# Mutating a minibinder against a Bacillales kinase

The target is a kinase from Bacillales, possibly a single domain of it: MKLGIMCGMPLSGKSTYAKMLQDQGWVRVSLDDIRLALHGEIYKAEAEPLVWESAELMVKSLLKSGHNVIVDTTNRTRERRKRWIRVAKEFGLTLKIYYVDTDYKTCKERNKPLKRLSQDVLKQIYNEFQTPTPDEGKIIKVN

The starting minibinder is: MKILKEILELFQKYDEDFAEFAVELFKIVEKSPDGNLSPEEKEKMYFRLLRVFIKNIEAPEKASQ

All structures and binding outcomes here are computer predictions, not measurements.

## E24F + L49N + A63S

Q: Binder Glu24 rests on target Leu57, Leu49 on target Leu38, Ser54 and Met58, and Ala63 has no steady partner. Is E24F + L49N + A63S predicted to bind more poorly than the reference, the best design so far?

A: Yes, far more poorly, with no reliable placement on the target. Polar asparagine may suit Leu49's greasy surroundings badly, though the other mutations could contribute.

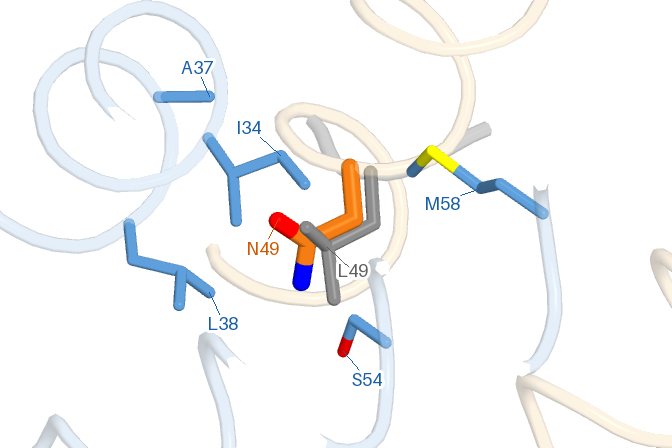
L49N laid onto the earlier pose, old side chain gray and new orange, with target Ile34, Ala37, Leu38, Ser54 and Met58 in blue. Throughout, dashed lines are the polar contacts of just the one model drawn; a bond that most other predictions lack is treated as absent in the text.

## E20Q + F21M

Q: In binder helix 2, Glu20 forms a salt bridge with target Lys64, and Phe21 lies against target Leu57, Met58 and Ser61. Would E20Q + F21M be expected to raise or lower binding?

A: Lower it, most likely. Neutral Gln20 loses the salt bridge and Met21 misses target Met58. Either loss could be responsible.

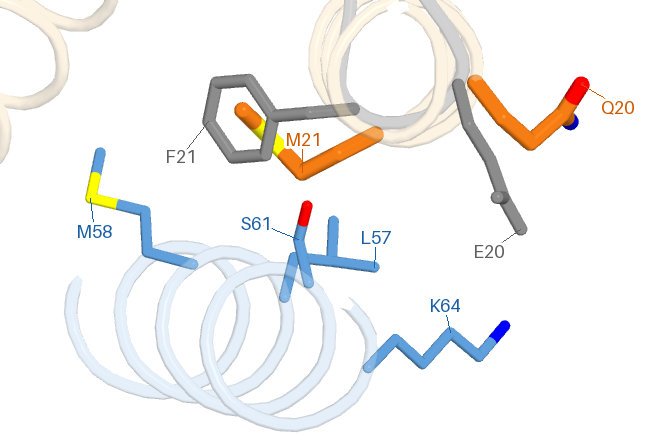
F21M and E20Q with target Leu57, Met58, Ser61 and Lys64.

## L49V + I57L

Q: In binder helix 3, Leu49 touches target Leu38, Ser54 and Met58, while Ile57 grazes target Val27 and Leu62. Is L49V + I57L bad news for predicted binding?

A: Yes, it's bad news. The binder's new Leu57 meets target Leu62 and His67, but Val49 keeps only target Leu38. Valine may be too short to span this patch.

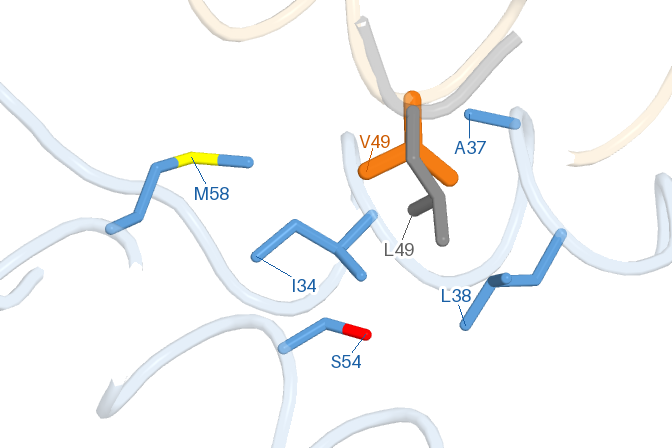
L49V with target Ile34, Ala37, Leu38, Ser54 and Met58.

## F21I + E24Y

Q: Binder Phe21 and Glu24 share target Leu57, with Phe21 also covering Met58 and Ser61. Is F21I + E24Y a poorer binder in the model?

A: Yes, much poorer, and its position on the target is uncertain. Branched isoleucine may replace a flat ring badly, or tyrosine may crowd it.

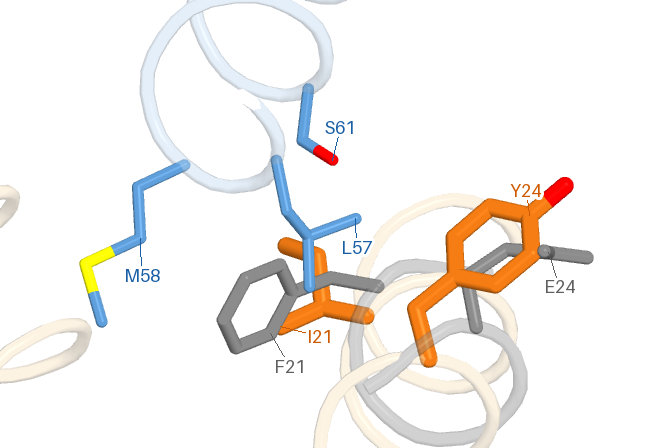
F21I and E24Y with target Leu57, Met58 and Ser61.

## D17P + N56Q

Q: Binder Asp17 hydrogen-bonds to target Ser65, and Asn56 only brushes target Val27, Arg28, Val29 and Met58. Should D17P + N56Q raise or lower predicted binding?

A: Raise it, most likely, so this mutant becomes the reference. Pro17 lies against target Lys64 and makes a backbone hydrogen bond to Ser61, while Gln56 reaches target Val29. Proline may steady the start of helix 2, and glutamine's extra length may help it reach the target's strand.

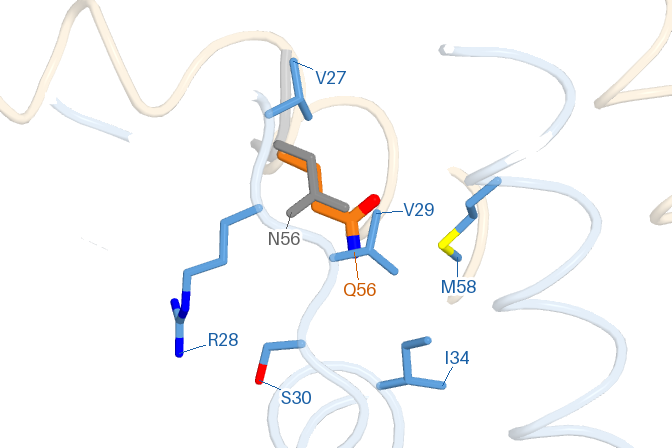
N56Q with target Val27, Arg28, Val29, Ser30, Ile34 and Met58.

## L25M + L49M

Q: Binder Leu25 skims target Ser54 and Leu57, and Leu49 now sits on target Leu38, Leu50 and Ser54. Does L25M + L49M spell bad news for modelled binding?

A: Yes, it does. Met25 settles on target Ser54, while Met49 shifts toward target Ile34 and Ala37, keeping Leu38. Flexible methionines may fit less snugly than leucines.

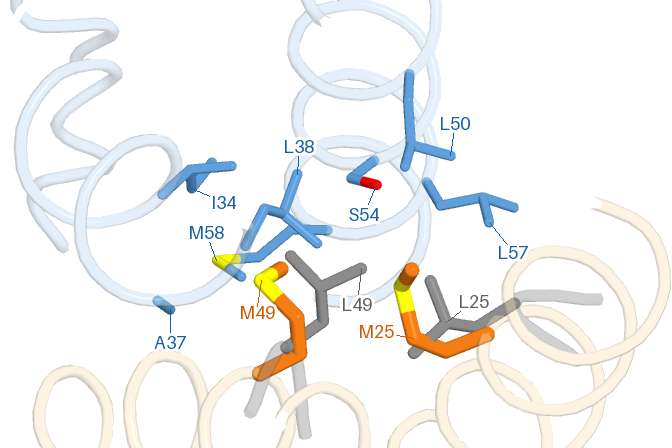
L49M and L25M with target Ile34, Ala37, Leu38, Leu50, Ser54, Leu57 and Met58.

## S32H + F53Q

Q: Binder Ser32, in a loop, has no lasting target contact, while Phe53 covers target Met58, Ser61 and Leu62. Is S32H + F53Q predicted to be a poorer binder?

A: No, a better one, and it is the new reference. His32 reaches target Leu50. Gln53 still lies on target Met58 and Leu62 and hydrogen-bonds to the Met58 backbone, which phenylalanine's ring cannot do. Binder Gln56 also bonds to the target's Ser30 backbone. Either mutation could explain the gain.

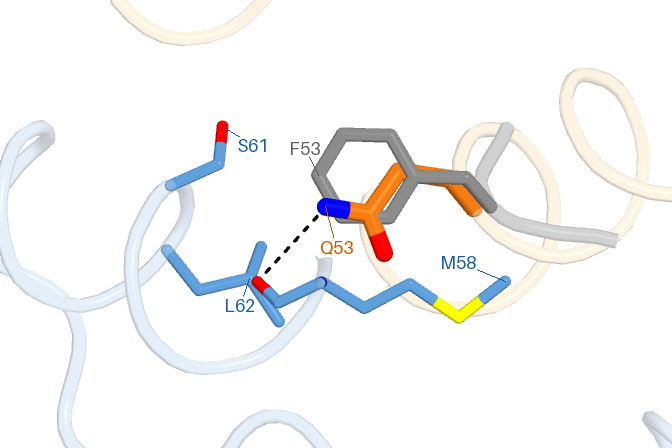
F53Q with target Met58, Ser61 and Leu62.

## L10K + M45I

Q: Binder Leu10, in helix 1, makes no steady target contact, and Met45 leans on target Leu38. Would L10K + M45I be expected to raise or lower binding?

A: Lower it, most likely. Ile45 keeps target Leu38 and Lys10 finds no partner, but binder Gln53 and Gln56 lose contacts. A charge at position 10 may disturb the binder's own helix packing.

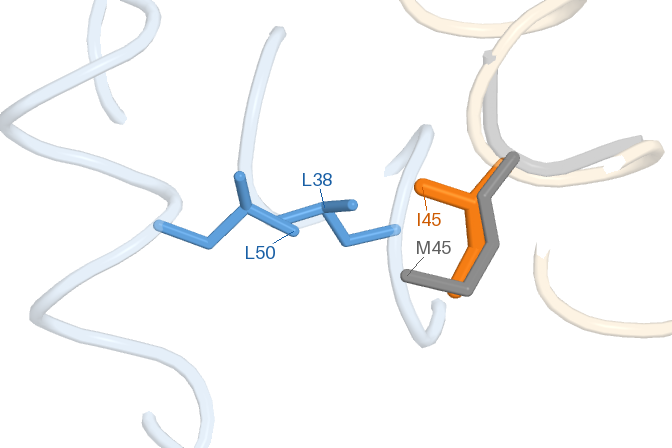
M45I with target Leu38 and Leu50.

## F21Y + E24L + A59L

Q: Binder Phe21 contacts target Leu57, Met58 and Ser61, Glu24 contacts target Leu57, and Ala59 hardly reaches target Gln22. Is F21Y + E24L + A59L bad news for predicted binding?

A: Yes, very bad news. All three keep their partners, so their contacts don't explain the drop. Binder Gln53 and Gln56 lose hydrogen bonds to the target's backbone, perhaps reflecting a shifted fit.

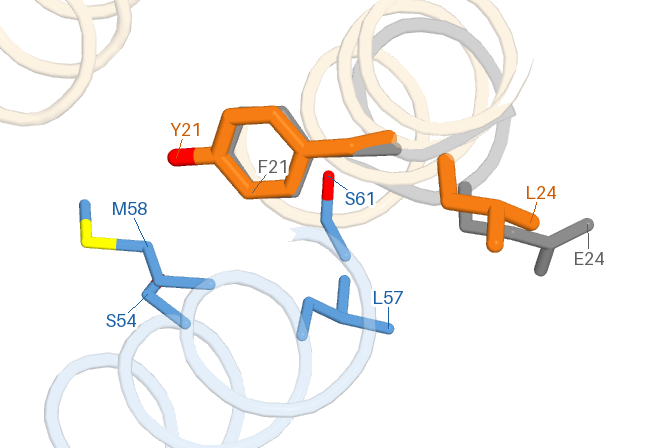
F21Y and E24L with target Ser54, Leu57, Met58 and Ser61.

## H32N + L49W + P60I

Q: Binder His32 touches target Leu50, Leu49 touches target Leu38, Ser54 and Met58, and Pro60 touches target Gly25 and Val27. Is H32N + L49W + P60I a poorer binder in the model?

A: Yes, far poorer, with no dependable bound arrangement. Tryptophan may be too bulky for position 49, though its effect isn't isolated.

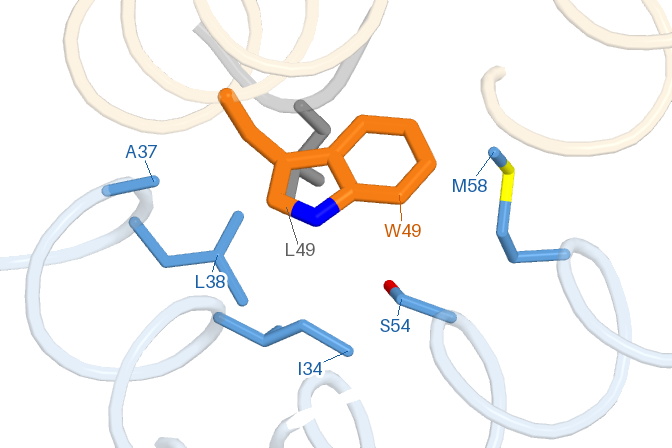
L49W with target Ile34, Ala37, Leu38, Ser54 and Met58.

## A59F + P60H + A63V

Q: Late in binder helix 3, Ala59 and Ala63 just graze target Gln22 and Asp23 respectively, and Pro60 rests on target Gly25 and Val27. Should A59F + P60H + A63V raise or lower predicted binding?

A: Raise it, most likely, and all three carry forward. Phe59 lies on target Gln22 and Val63 on Asp23. His60 keeps proline's partners, adds target His67 and hydrogen-bonds to the Gly25 backbone. Larger side chains probably fill gaps here, and removing proline may regularize the helix.

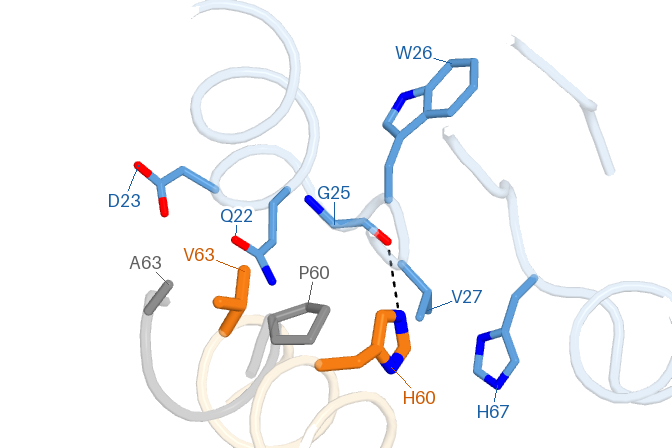
P60H and A63V with target Gln22, Asp23, Gly25, Trp26, Val27 and His67.

## L49E + F59Q

Q: Binder Leu49 sits against target Leu38 and Ser54, and Phe59 against target Gln22. Is L49E + F59Q bad news for modelled binding?

A: Yes, it's bad news. Glu49 keeps target Leu38 and hydrogen-bonds to Ser54, while Gln59 stays on target Gln22. The new bond may not repay placing a charge on a greasy surface, and losing the ring at 59 could also cost.

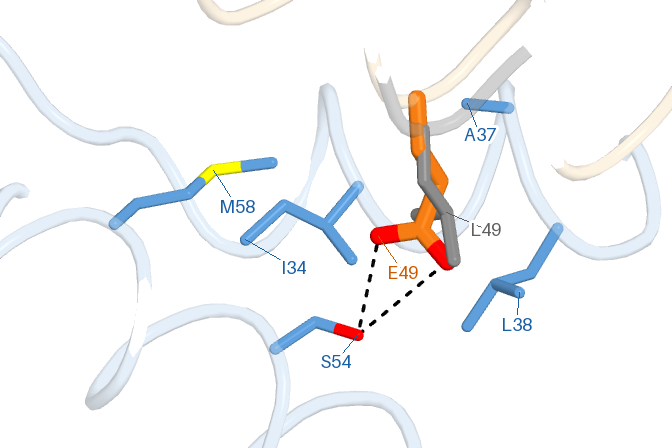
L49E with target Ile34, Ala37, Leu38, Ser54 and Met58.

## E16K + I28L + M45I

Q: Binder Glu16 has no steady partner, Ile28 meets target Leu50, Glu53 and Leu57, and Met45 meets target Leu38. Is E16K + I28L + M45I predicted to bind more poorly?

A: No, about equally, and the reference stays. The contacts are unchanged, as suits conservative hydrophobic swaps and a charge reversal outside the interface. This points to L10K as the likelier cause of the earlier loss with M45I.

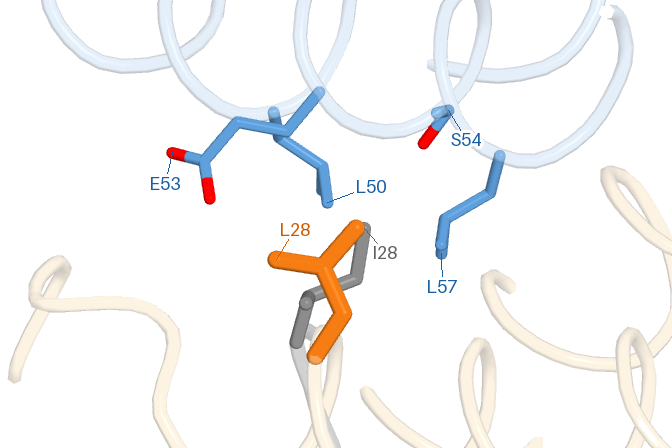
I28L with target Leu50, Glu53, Ser54 and Leu57.

## F21L + V63N

Q: Binder Phe21 covers target Leu57, Met58 and Ser61, and Val63 touches target Asp23. Would F21L + V63N be expected to raise or lower binding?

A: Lower it, most likely. Leu21 keeps the same partners, perhaps covering them less fully than a ring. Asn63 trades its contact with target Asp23 for a hydrogen bond to the Gln22 backbone, possibly a poor exchange.

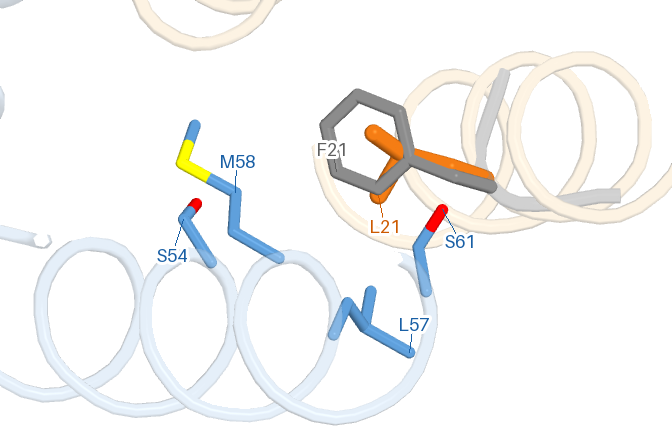
F21L with target Ser54, Leu57, Met58 and Ser61.

## I28L + K55R

Q: Binder Ile28 nestles against target Leu50, Glu53 and Leu57, while Lys55 has no regular target contact. Is I28L + K55R bad news for predicted binding?

A: No, neither good nor bad, so the reference stands. Leu28 keeps the same neighbours and Arg55 gains none. Either leucine or isoleucine seems to fit position 28.

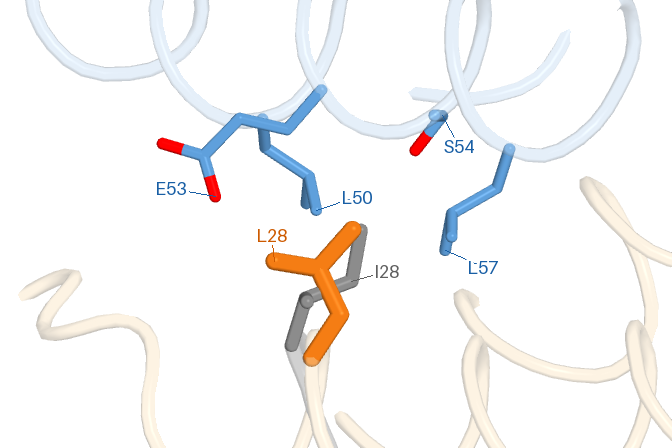
I28L with target Leu50, Glu53, Ser54 and Leu57.

## E20K + Q56L + H60K

Q: Binder Glu20 pairs with target Lys64, Gln56 touches target Val27, and His60 bonds to the target's Gly25 backbone beside Val27 and His67. Is E20K + Q56L + H60K a poorer binder in the model?

A: Yes, far poorer, with no trustworthy placement. Lys20 may repel target Lys64, and the other mutations remove side chains that fitted along the target's strand and loops.

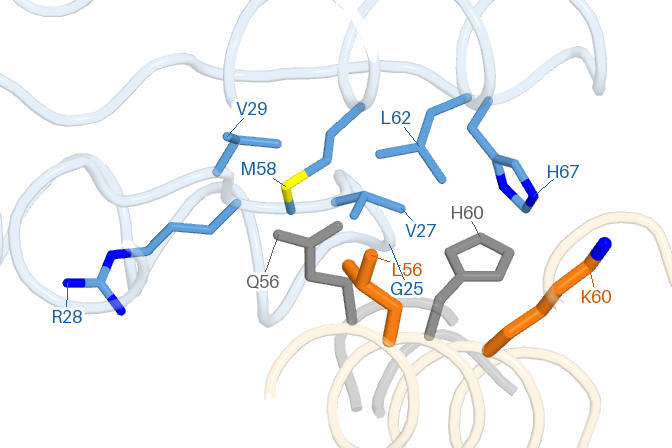
Q56L and H60K with target Gly25, Val27, Arg28, Val29, Met58, Leu62 and His67.

## The final design

The best design carries D17P + S32H + F53Q + N56Q + A59F + P60H + A63V and is predicted to bind far better than the start.

Its sequence is: MKILKEILELFQKYDEPFAEFAVELFKIVEKHPDGNLSPEEKEKMYFRLLRVQIKQIEFHEKVSQ

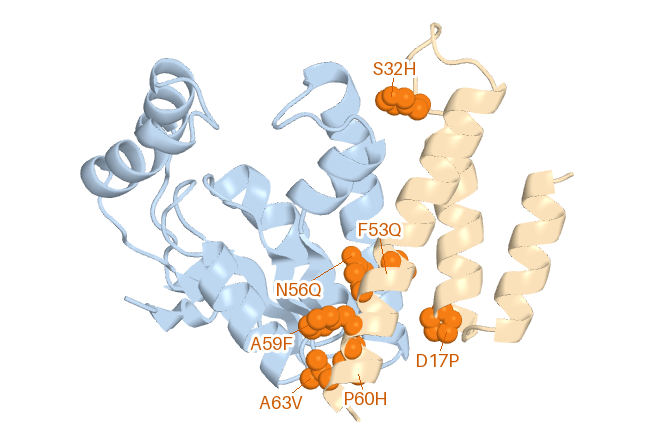
The final complex, target pale blue and binder pale orange, with side chains that differ from the start as orange spheres.

## What this target wants

The predictions favor a hydrophobic centre, with binder Phe21 on target Leu57, Met58 and Ser61, and Leu49 on target Leu38 and Ser54. Every mutant replacing either fares worse, though always alongside other mutations. Binder positions 28 and 45 accept similar aliphatic side chains.

Around that centre, the predictions favor binder Glu20 opposite target Lys64, Pro17 starting helix 2, His32 on target Leu50, and glutamines at 53 and 56 against target Met58 and Val27. Binder Phe59, His60 and Val63 extend the interface over target Gln22, Gly25 and Asp23. These gains come in groups, so individual credit is uncertain.

The predictions argue against changing the size or polarity of binder residues 21 and 49, removing the negative charge at 20 and, more tentatively, putting large hydrophobic side chains at 24 or a charge at 10.